Mutating a minibinder against a DUF3806 domain-containing protein

The target was a DUF3806 domain-containing protein from Bacillota, possibly just one domain of it.

Target sequence: MEIQNTAAKSCENLAATAVEYAASLGKVLDYTPASVSVLDEILQIYHEDIHHSEPTEDQVYSVALIFGAYLGECIRLSVPQDSGCQWVIVEGEPVLDQMGVRFGPVSKVYRRLTNCEEESLIPYFHVVAGFVRERPEFDS

Starting binder sequence: MRIRFLKIEYDEEERKLFLYFDVDGEEVVAVLKIAGRDELNIALKLIENLAEKNNGEFTEEKLIKIIKVVGGGENAEESAEEFRKMLEEVRKQ

Computed backbone of the complex, before any changes:
């Protein structure tokens, strides 16, 4: 019998969808730390579009799920595999968990879409990735 | 050099986190610009957990790493260098 991490597989697929959406806008999302700036540009486009399209909260959340999974994958891939950082589902939402400490990139992107520039993704990426990367040294 | 954590204060209007330490009997304050609530929550979790675990005592090396993580993004290295200079001034006394 085999146990699969369906949260990780789901988030990989969502992030791949983010890459496809970015390509339709002429943007490249390549999972590098530098691509977080490109993601922020994409989210600014969506943020500004809210005034015209008037999407429902569920529609905004769907976008946040896609691009939040991408952001979380950027974090996860930027840190050593043995950092213990993995996707889990909490109350129906994927979050990153490192030994009981949780980060919500989906929620971060949702707030970026709805509240604008005060929710920049770039400092978030660096602080979360830094925490995850350095935590073993801090714990020892 | 003995570095002991004293307290944290956060100025919501300026979005500045103030970390207070006793360094060989002198109070030293690290001032860090915090980009938002998520970054603040991560910083508080990190600093308070480490202070509790270490009985409030820090090495200079570990504290510099903490400052770099909390100050992430644009000014991490600048924040760390400013704090390092403060410790050096205490050392000269």
């Amino acid at each position: 019998m085999e146990i699969q991490n369906t949260a990780a597989k789901s988030c990989e697929n969502l992030a791949a969808t983010a890459v496809e959406y970015a390509a339709s806008l002429g943007k490249v999302l390549d999972y590098t730390p530098a691509s977080v700036s490109v993601l922020d540009e994409i989210l600014q486009i969506y943020h500004e579009d809210i005034h015209h399209s008037e999407p429902t909260e569920d529609q905004v959340y769907s976008v946040a799920l896609i691009f939040g999974a991408y952001l979380g994958e950027c974090i996860r891939l930027s840190v050593p595999q043995d950092s213990g950082c993995q996707w889990v589902i909490v109350e129906g939402e994927p979050v990153l968990d490192q030994m009981g400490v949780r980060f919500g990139p989906v929620s971060k992107v949702y707030r970026r879409l709805t509240n604008c520039e005060e929710e920049s993704l770039i400092p978030y990426f660096h602080v979360v990735a830094g925490f995850v990367r350095e935590r073993p040294e801090f714990d020892s | 050099m003995r570095i002991r954590f004293l307290k944290i204060e956060y100025d919501e209007e300026e979005r500045k986190l103030f970390l207070y330490f006793d360094v060989d009997g002198e109070e030293v304050v690290a001032v860090l610009k915090i980009a938002g609530r998520d970054e603040l929550n991560i910083a508080l979790k990190l600093i308070e957990n480490l202070a509790e675990k270490n009985n409030g005592e820090f090495t200079e090396e570990k504290l510099i790493k903490i400052i770099k993580v909390v100050g992430g993004g644009e000014n991490a290295e600048e924040s760390a260098e400013e704090f390092r200079k403060m410790l050096e001034e205490v050392r000269k006394q």

Every structure here was computed, and every effect on binding was judged from a model's assessment of the interface rather than measured.

The first candidate combined I47M and V70L. Binder I47, in helix 1, had no consistent target contact, while V70, in helix 2, grazed the target's V127. It outperformed the start in silico and became the running best. M47 stayed off the target and L70 still only grazed V127, so their contacts do not explain the gain. Elsewhere, binder R15 formed a salt bridge to target E118 and binder K62 hydrogen-bonded to the backbone of target S140, although binder D38 lost its bridge to target K108.

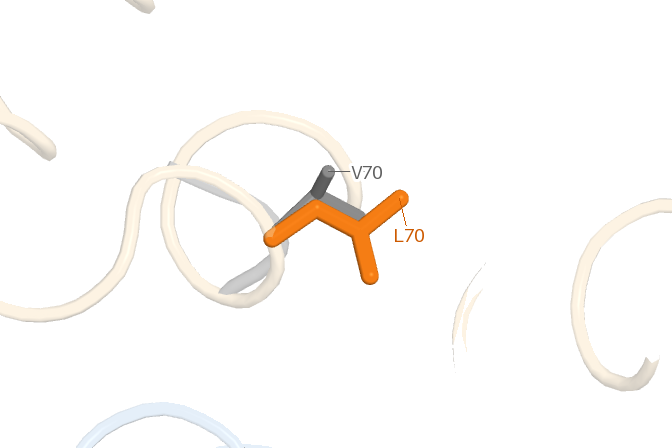
V70L, with no target residue near enough to draw; close-ups show the old side chain in gray, the new in orange and target residues in blue. Throughout, dashed lines are the polar contacts of just the one model drawn; some don't hold up in repeat predictions, and the text doesn't count them.

Next came D38T and L46Y, both in helix 1. D38 had bridged to the target's R111 and rested on Y124, near the like-charged E119, while L46 lay against the target's F131 and F138. Predicted affinity fell sharply, and both mutations were dropped. T38 contacted K108 and Y124 and hydrogen-bonded to R111, and Y46 still met both phenylalanines. A neutral threonine may be a poor substitute for the acid, or tyrosine may be too bulky at 46.

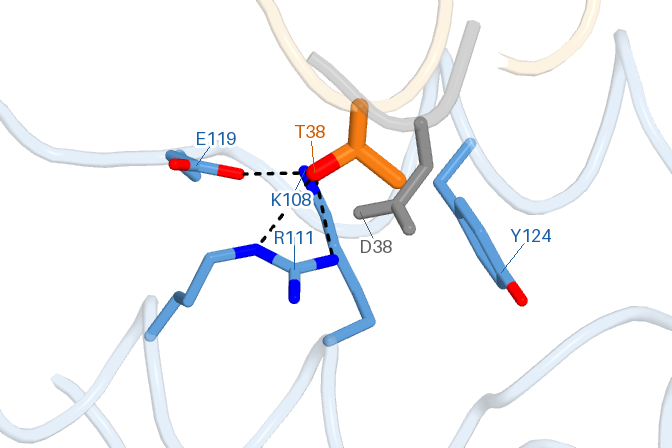
D38T with target K108, R111, E119 and Y124.

L50I was paired with L70K. In helix 1, L50 had rested against the target's F138, and L70 had brushed its V127. This candidate underperformed the running best by a wide margin in silico. The binder could not be placed reliably, leaving no contacts to interpret, though putting a charge beside a hydrophobic patch is one plausible cost.

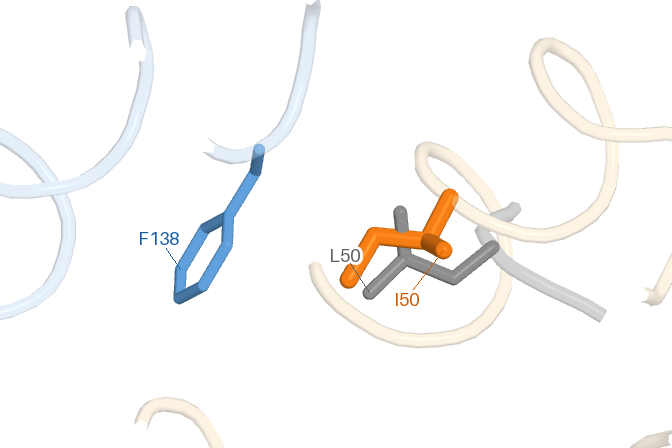
L50I with target F138.

E39M and K65E changed a charge on each helix. E39 had formed a salt bridge with the target's K108, hydrogen-bonded to the Y124 backbone and touched Y124 and V127. K65 had leaned on the target's E137. The pair was expected to reduce affinity greatly and was set aside. No trustworthy binding arrangement emerged. Methionine cannot supply the glutamate's polar interactions, and E65 would put one acid next to another, so either could have contributed.

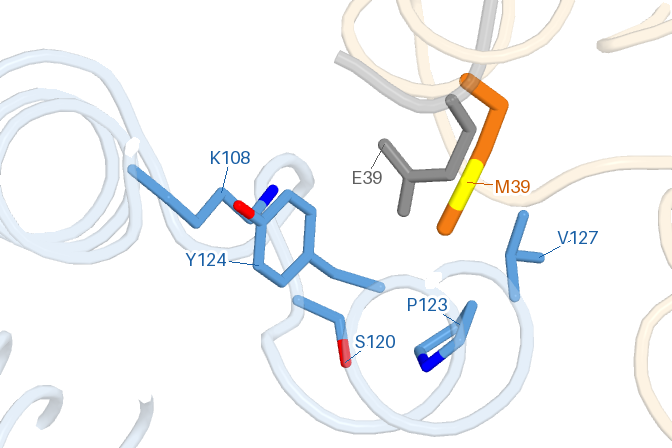
E39M with target K108, S120, P123, Y124 and V127.

Another candidate carried A35R and D38Y. The loop residue A35 had sat against the target's P123, and D38 had paired with its R111. Predicted affinity dropped steeply, leaving the running best unchanged. Again the binder's placement was uncertain. Adding a positive charge and removing a negative one near the target's K108 and R111 seems unfavorable, and both replacements were much larger.

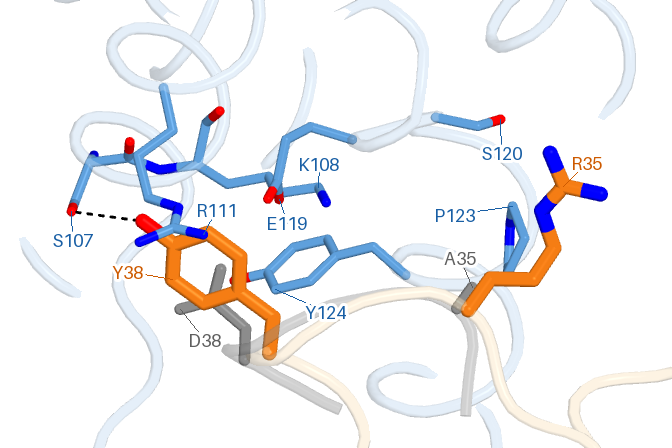
A35R and D38Y with target residues including K108, R111, P123 and Y124.

E39Q and V69R followed. E39 had engaged the target's K108 and Y124, while V69, in helix 2, nestled among its G130, F131, E134 and F138. The candidate underperformed in silico and was not kept. The binder shifted, with Q39 only skimming V127. R69 gained a salt bridge to E134 and still touched F138, but left G130 and F131. The new bridge apparently could not make up for what the two positions gave up.

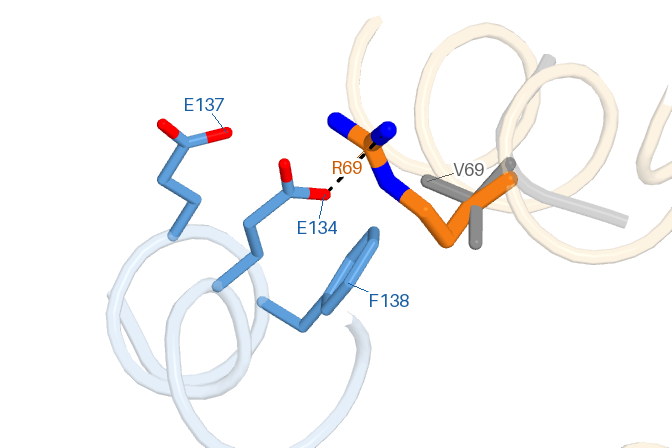
V69R with target E134, E137 and F138, the old binder overlaid on the new pose.

D38G and L50Y replaced the aspartate bridging to target R111 and the leucine lying on target F138. Together they were expected to reduce affinity substantially, and neither was retained. G38 made only faint contact with R111 and Y124, while Y50 stayed against F138. Losing the salt bridge is a likely cause, and glycine also tends to destabilize helices, but a cost from the larger tyrosine cannot be excluded.

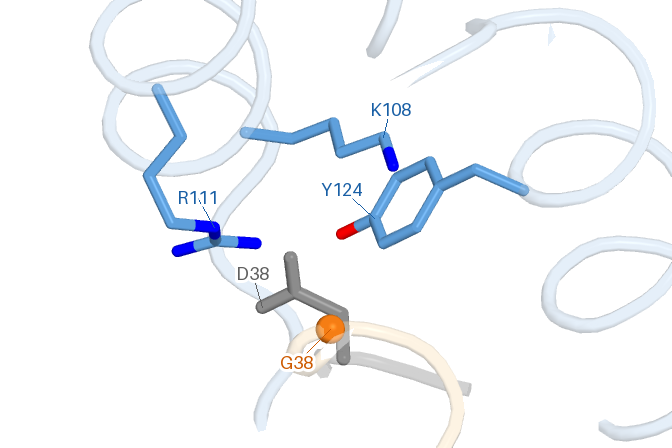
D38G with target K108, R111 and Y124.

K62Q and L70A both changed helix 2. K62 had lain along the target's F138 and hydrogen-bonded to the S140 backbone, while L70 was at the fringe of target V127. Predicted affinity fell far below that of the running best. Q62 lost the hydrogen bond and hardly reached F138, and A70 remained marginal to V127. Lysine's reach may have mattered, as may any support leucine gave the binder's own fold.

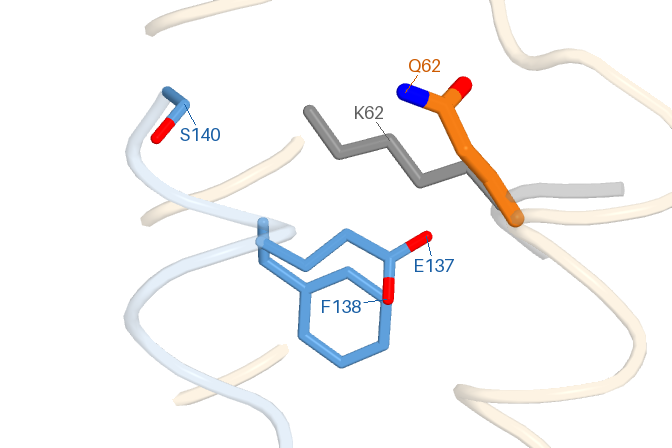
K62Q with target E137, F138 and S140.

E39K and V69A reversed the charge facing target K108 and shortened the valine that met target G130, F131, E134 and F138. This candidate underperformed heavily in silico and was discarded. The binder moved, K39 retained just a glancing contact with V127, and A69 touched only F138. Repulsion from K108 and an underfilled site around position 69 are both reasonable explanations.

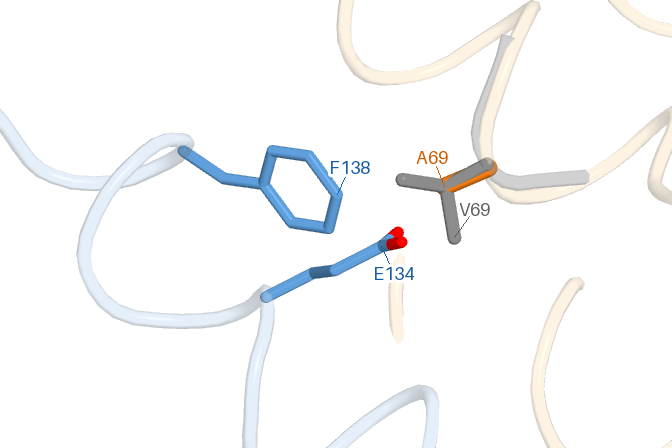
V69A with target E134 and F138, the old binder overlaid on the new pose.

I42M came with K62Y. I42, in helix 1, had contacted the target's F103 and V127, and K62 had met its F138 and S140. A large fall in predicted affinity ruled the pair out. M42 actually reached further, adding V128 and F131. Y62 touched E137 and F138 but lost the S140 hydrogen bond, and binder R15 lost its bridge to target E118. Wider hydrophobic contact seemingly did not compensate for these polar losses.

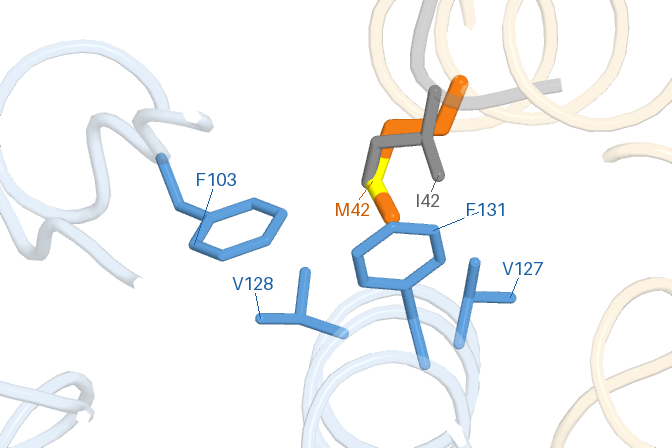
I42M with target F103, V127, V128 and F131.

R37K and L50I were tried together in helix 1. R37 had been close to the target's like-charged R111, and L50 against its F138. The mutations were expected to reduce affinity, so the running best stood. K37 had no persistent target contact and I50 still touched F138, which leaves the decline unexplained by contacts. Isoleucine's branching near the backbone may suit this helix less well than leucine.

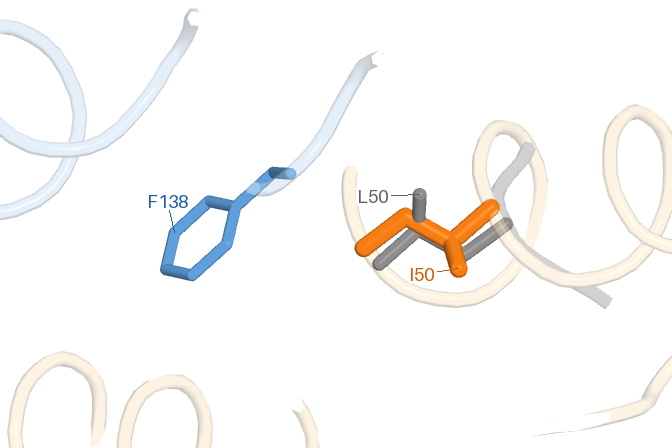
L50I with target F138.

The next candidate carried L46V and G71D. L46 had touched the target's F131 and F138, while G71, in helix 2, had no regular target contact. Predicted affinity rose, making this the running best. V46 touched F131 alone, and D71 brushed V127. Binder D38 regained its salt bridge to target K108, and binder I42 picked up target Y124. A smaller residue at 46 may have let the helix settle better, consistent with the earlier tyrosine result, but G71D could equally deserve the credit.

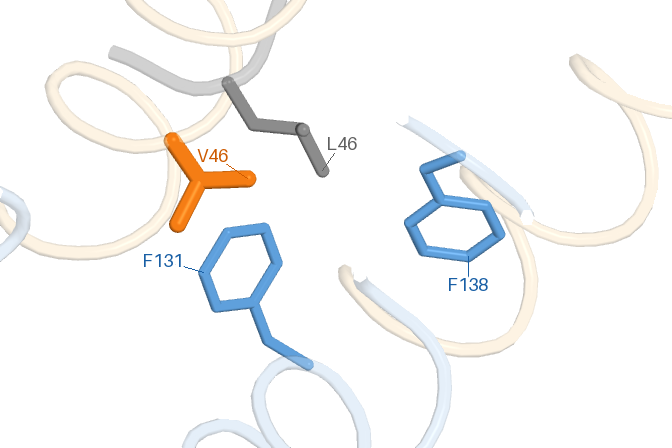
L46V with target F131 and F138.

E39S and V69L were made on that background. E39 had bridged to the target's K108 and contacted P123 and Y124, and V69 still sat among target G130, F131, E134 and F138. Predicted affinity was essentially unchanged, and the running best stayed. S39 found hydrogen bonds to target E119, while L69 kept G130, F131 and F138 and exchanged E134 for V127. An alternative polar partner and a similar hydrophobic side chain may each have been tolerable, or a gain may have masked a loss.

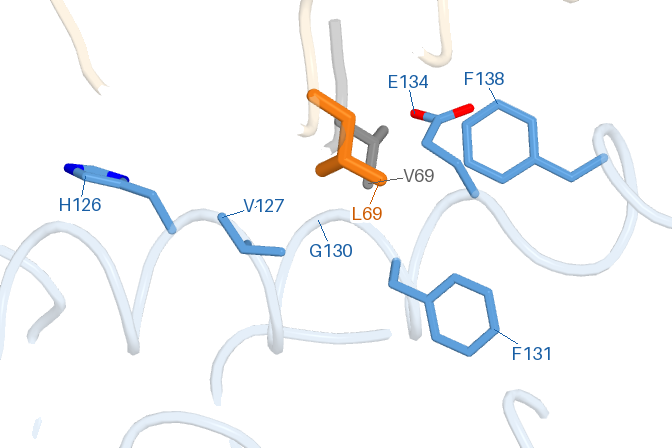
V69L with target residues including V127, G130, F131 and F138.

K53P and G72F altered a helix 1 lysine that lay against the target's D139 and a loop glycine that skimmed its H126 and V127. The candidate underperformed in silico and went no further. P53 lost steady contact with the target, and F72 met P123. Binder E39 also lost its bridge to target K108, and binder N54 its hydrogen bond to the target's F138 backbone. Proline may have distorted the helix, or phenylalanine may have crowded the region near P123.

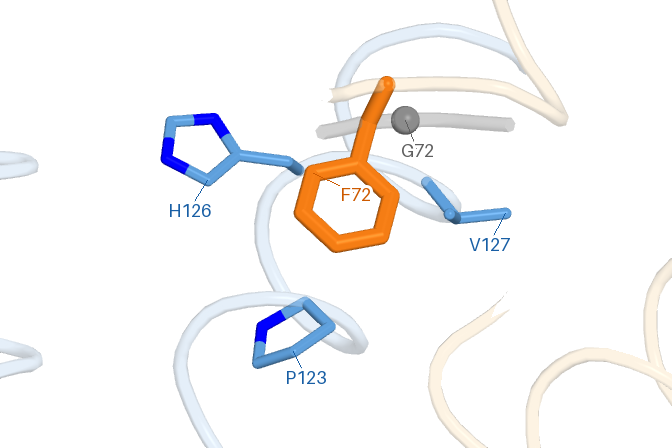
G72F with target P123, H126 and V127.

K62R and L70I were both conservative substitutions. K62 now hydrogen-bonded to the backbone of target F138 and S140 as well as lying along F138, and L70 grazed target V127. Predicted affinity fell sharply, so both were rejected. R62 preserved the lysine's contacts and I70 reached F131, offering no direct explanation. However, binder L50 lost target F131, K45 lost target V101 and N54 lost its hydrogen bond, suggesting that the change disturbed the seating of helix 1.

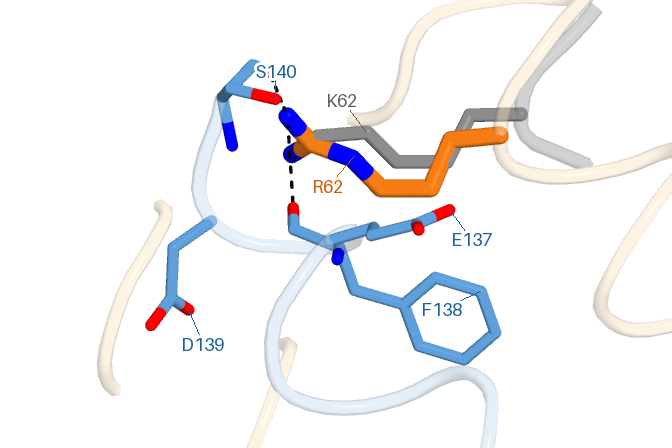
K62R with target E137, F138, D139 and S140.

F5Y was combined with N49V. F5, in the first strand, had no lasting target contact, while N49, in helix 1, touched the target's V101 and hydrogen-bonded to its R135. The pair was expected to enhance affinity and was carried forward as the running best. Y5 stayed away from the target, and V49 kept V101 without the hydrogen bond. Binder K45 also loosened its hold on target V101 and R102. Valine may be a better hydrophobic match for V101, though an indirect effect of Y5 remains possible.

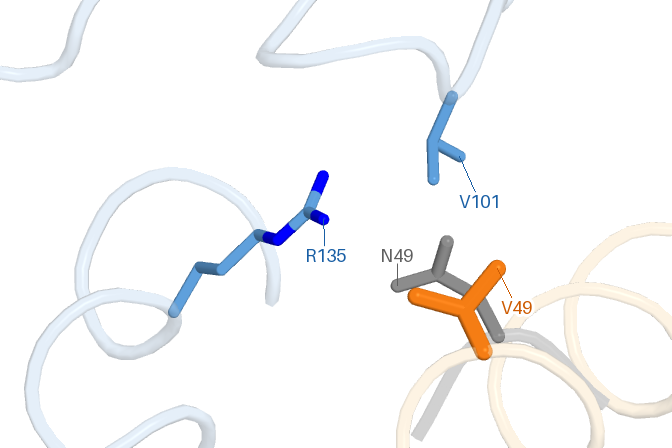
N49V with target V101 and R135.

Then came K53V and L70M, where K53 had contacted the target's D139 and L70 had lightly touched its V127. This candidate underperformed the running best in silico and was dropped. V53 and M70 kept the same respective contacts, so these give little clue. Removing a positive charge near D139 might have cost something, as might altered packing within the binder at 70.

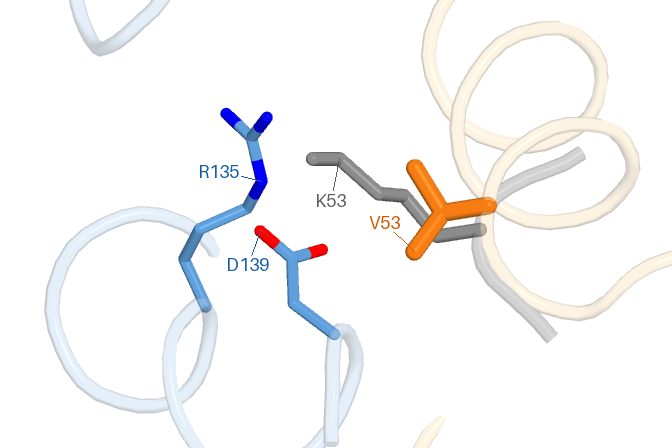
K53V with target R135 and D139.

K45Q and V69Y changed a helix 1 lysine that just reached the target's V101 and the valine seated against its G130, F131 and F138. They were expected to reduce affinity markedly and were not adopted. Q45 contacted target R102 and hydrogen-bonded to its backbone. Y69 touched G130, E134 and F138 but lost F131, and binder E39 lost its hydrogen bond to target Y124. Tyrosine was probably too large for a site where leucine had seemed tolerable.

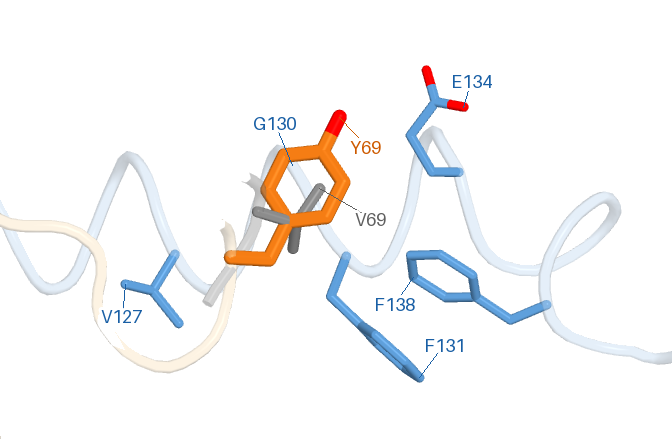
V69Y with target V127, G130, F131, E134 and F138.

K62L and K65H replaced neighboring lysines on helix 2. K62 had bonded to the backbone of target F138 and S140, and K65 had bridged to target E137, with both lying against F138. Predicted affinity dropped greatly, and the running best held. The binder shifted, leaving L62 on F138 without hydrogen bonds and H65 against E134. Binder E39 also lost its bridge to target K108. The lysines' polar interactions probably helped hold the binder in register.

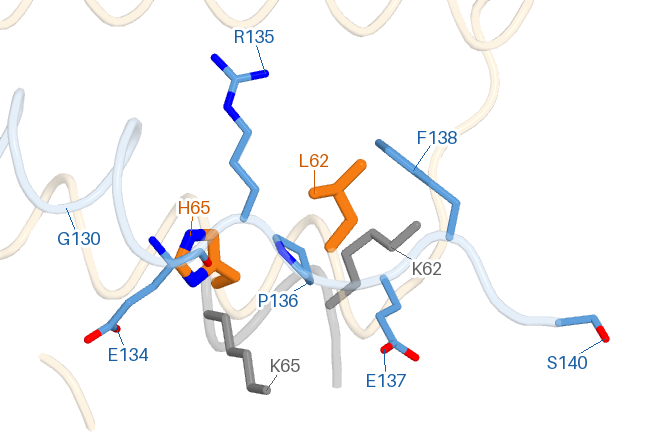
K62L and K65H with target residues including E134, E137, F138 and S140.

The best design overall was the candidate that added F5Y and N49V, also carrying I47M, V70L, L46V and G71D. It far outperformed the start in silico, and its interface was predicted with confidence.

Final binder sequence: MRIRYLKIEYDEEERKLFLYFDVDGEEVVAVLKIAGRDELNIALKVMEVLAEKNNGEFTEEKLIKIIKVLDGGENAEESAEEFRKMLEEVRKQ

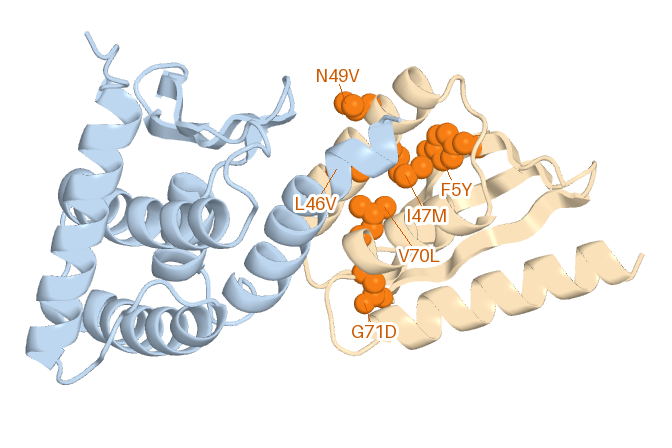
The final complex, with the target in pale blue, the binder in pale orange and side chains differing from the start as orange spheres.

Because mutations came in pairs, preferences at individual positions remain inferences. The predictions favored a hydrophobic center of modest-sized binder side chains: I42 against target F103, Y124 and V127, V46 against F131, V49 against V101, L50 against F131 and F138, I66 against F138, and V69 against G130, F131 and F138. Candidates with tyrosine at 46, 50 or 69 fared poorly, as did those with alanine or arginine at 69. Leucine was favored at 70 despite its slight target contact.

At one end of this patch, the predictions favored acidic binder residues at 38 and 39, facing target K108 and R111, with a small A35 against target P123 and R15 paired with target E118. Serine at 39 was the only replacement for either acid seen without a predicted loss. At the other end, they favored binder lysines at 53, 62 and 65, meeting the target's acidic tail from E137 to S140, with N54 bonding to its backbone. Even the candidate with arginine at 62 fell well short. The changes to avoid, on these predictions, are charge reversals at either end, glycine or proline in the contacting part of helix 1, and extra bulk added simply to touch more of the target.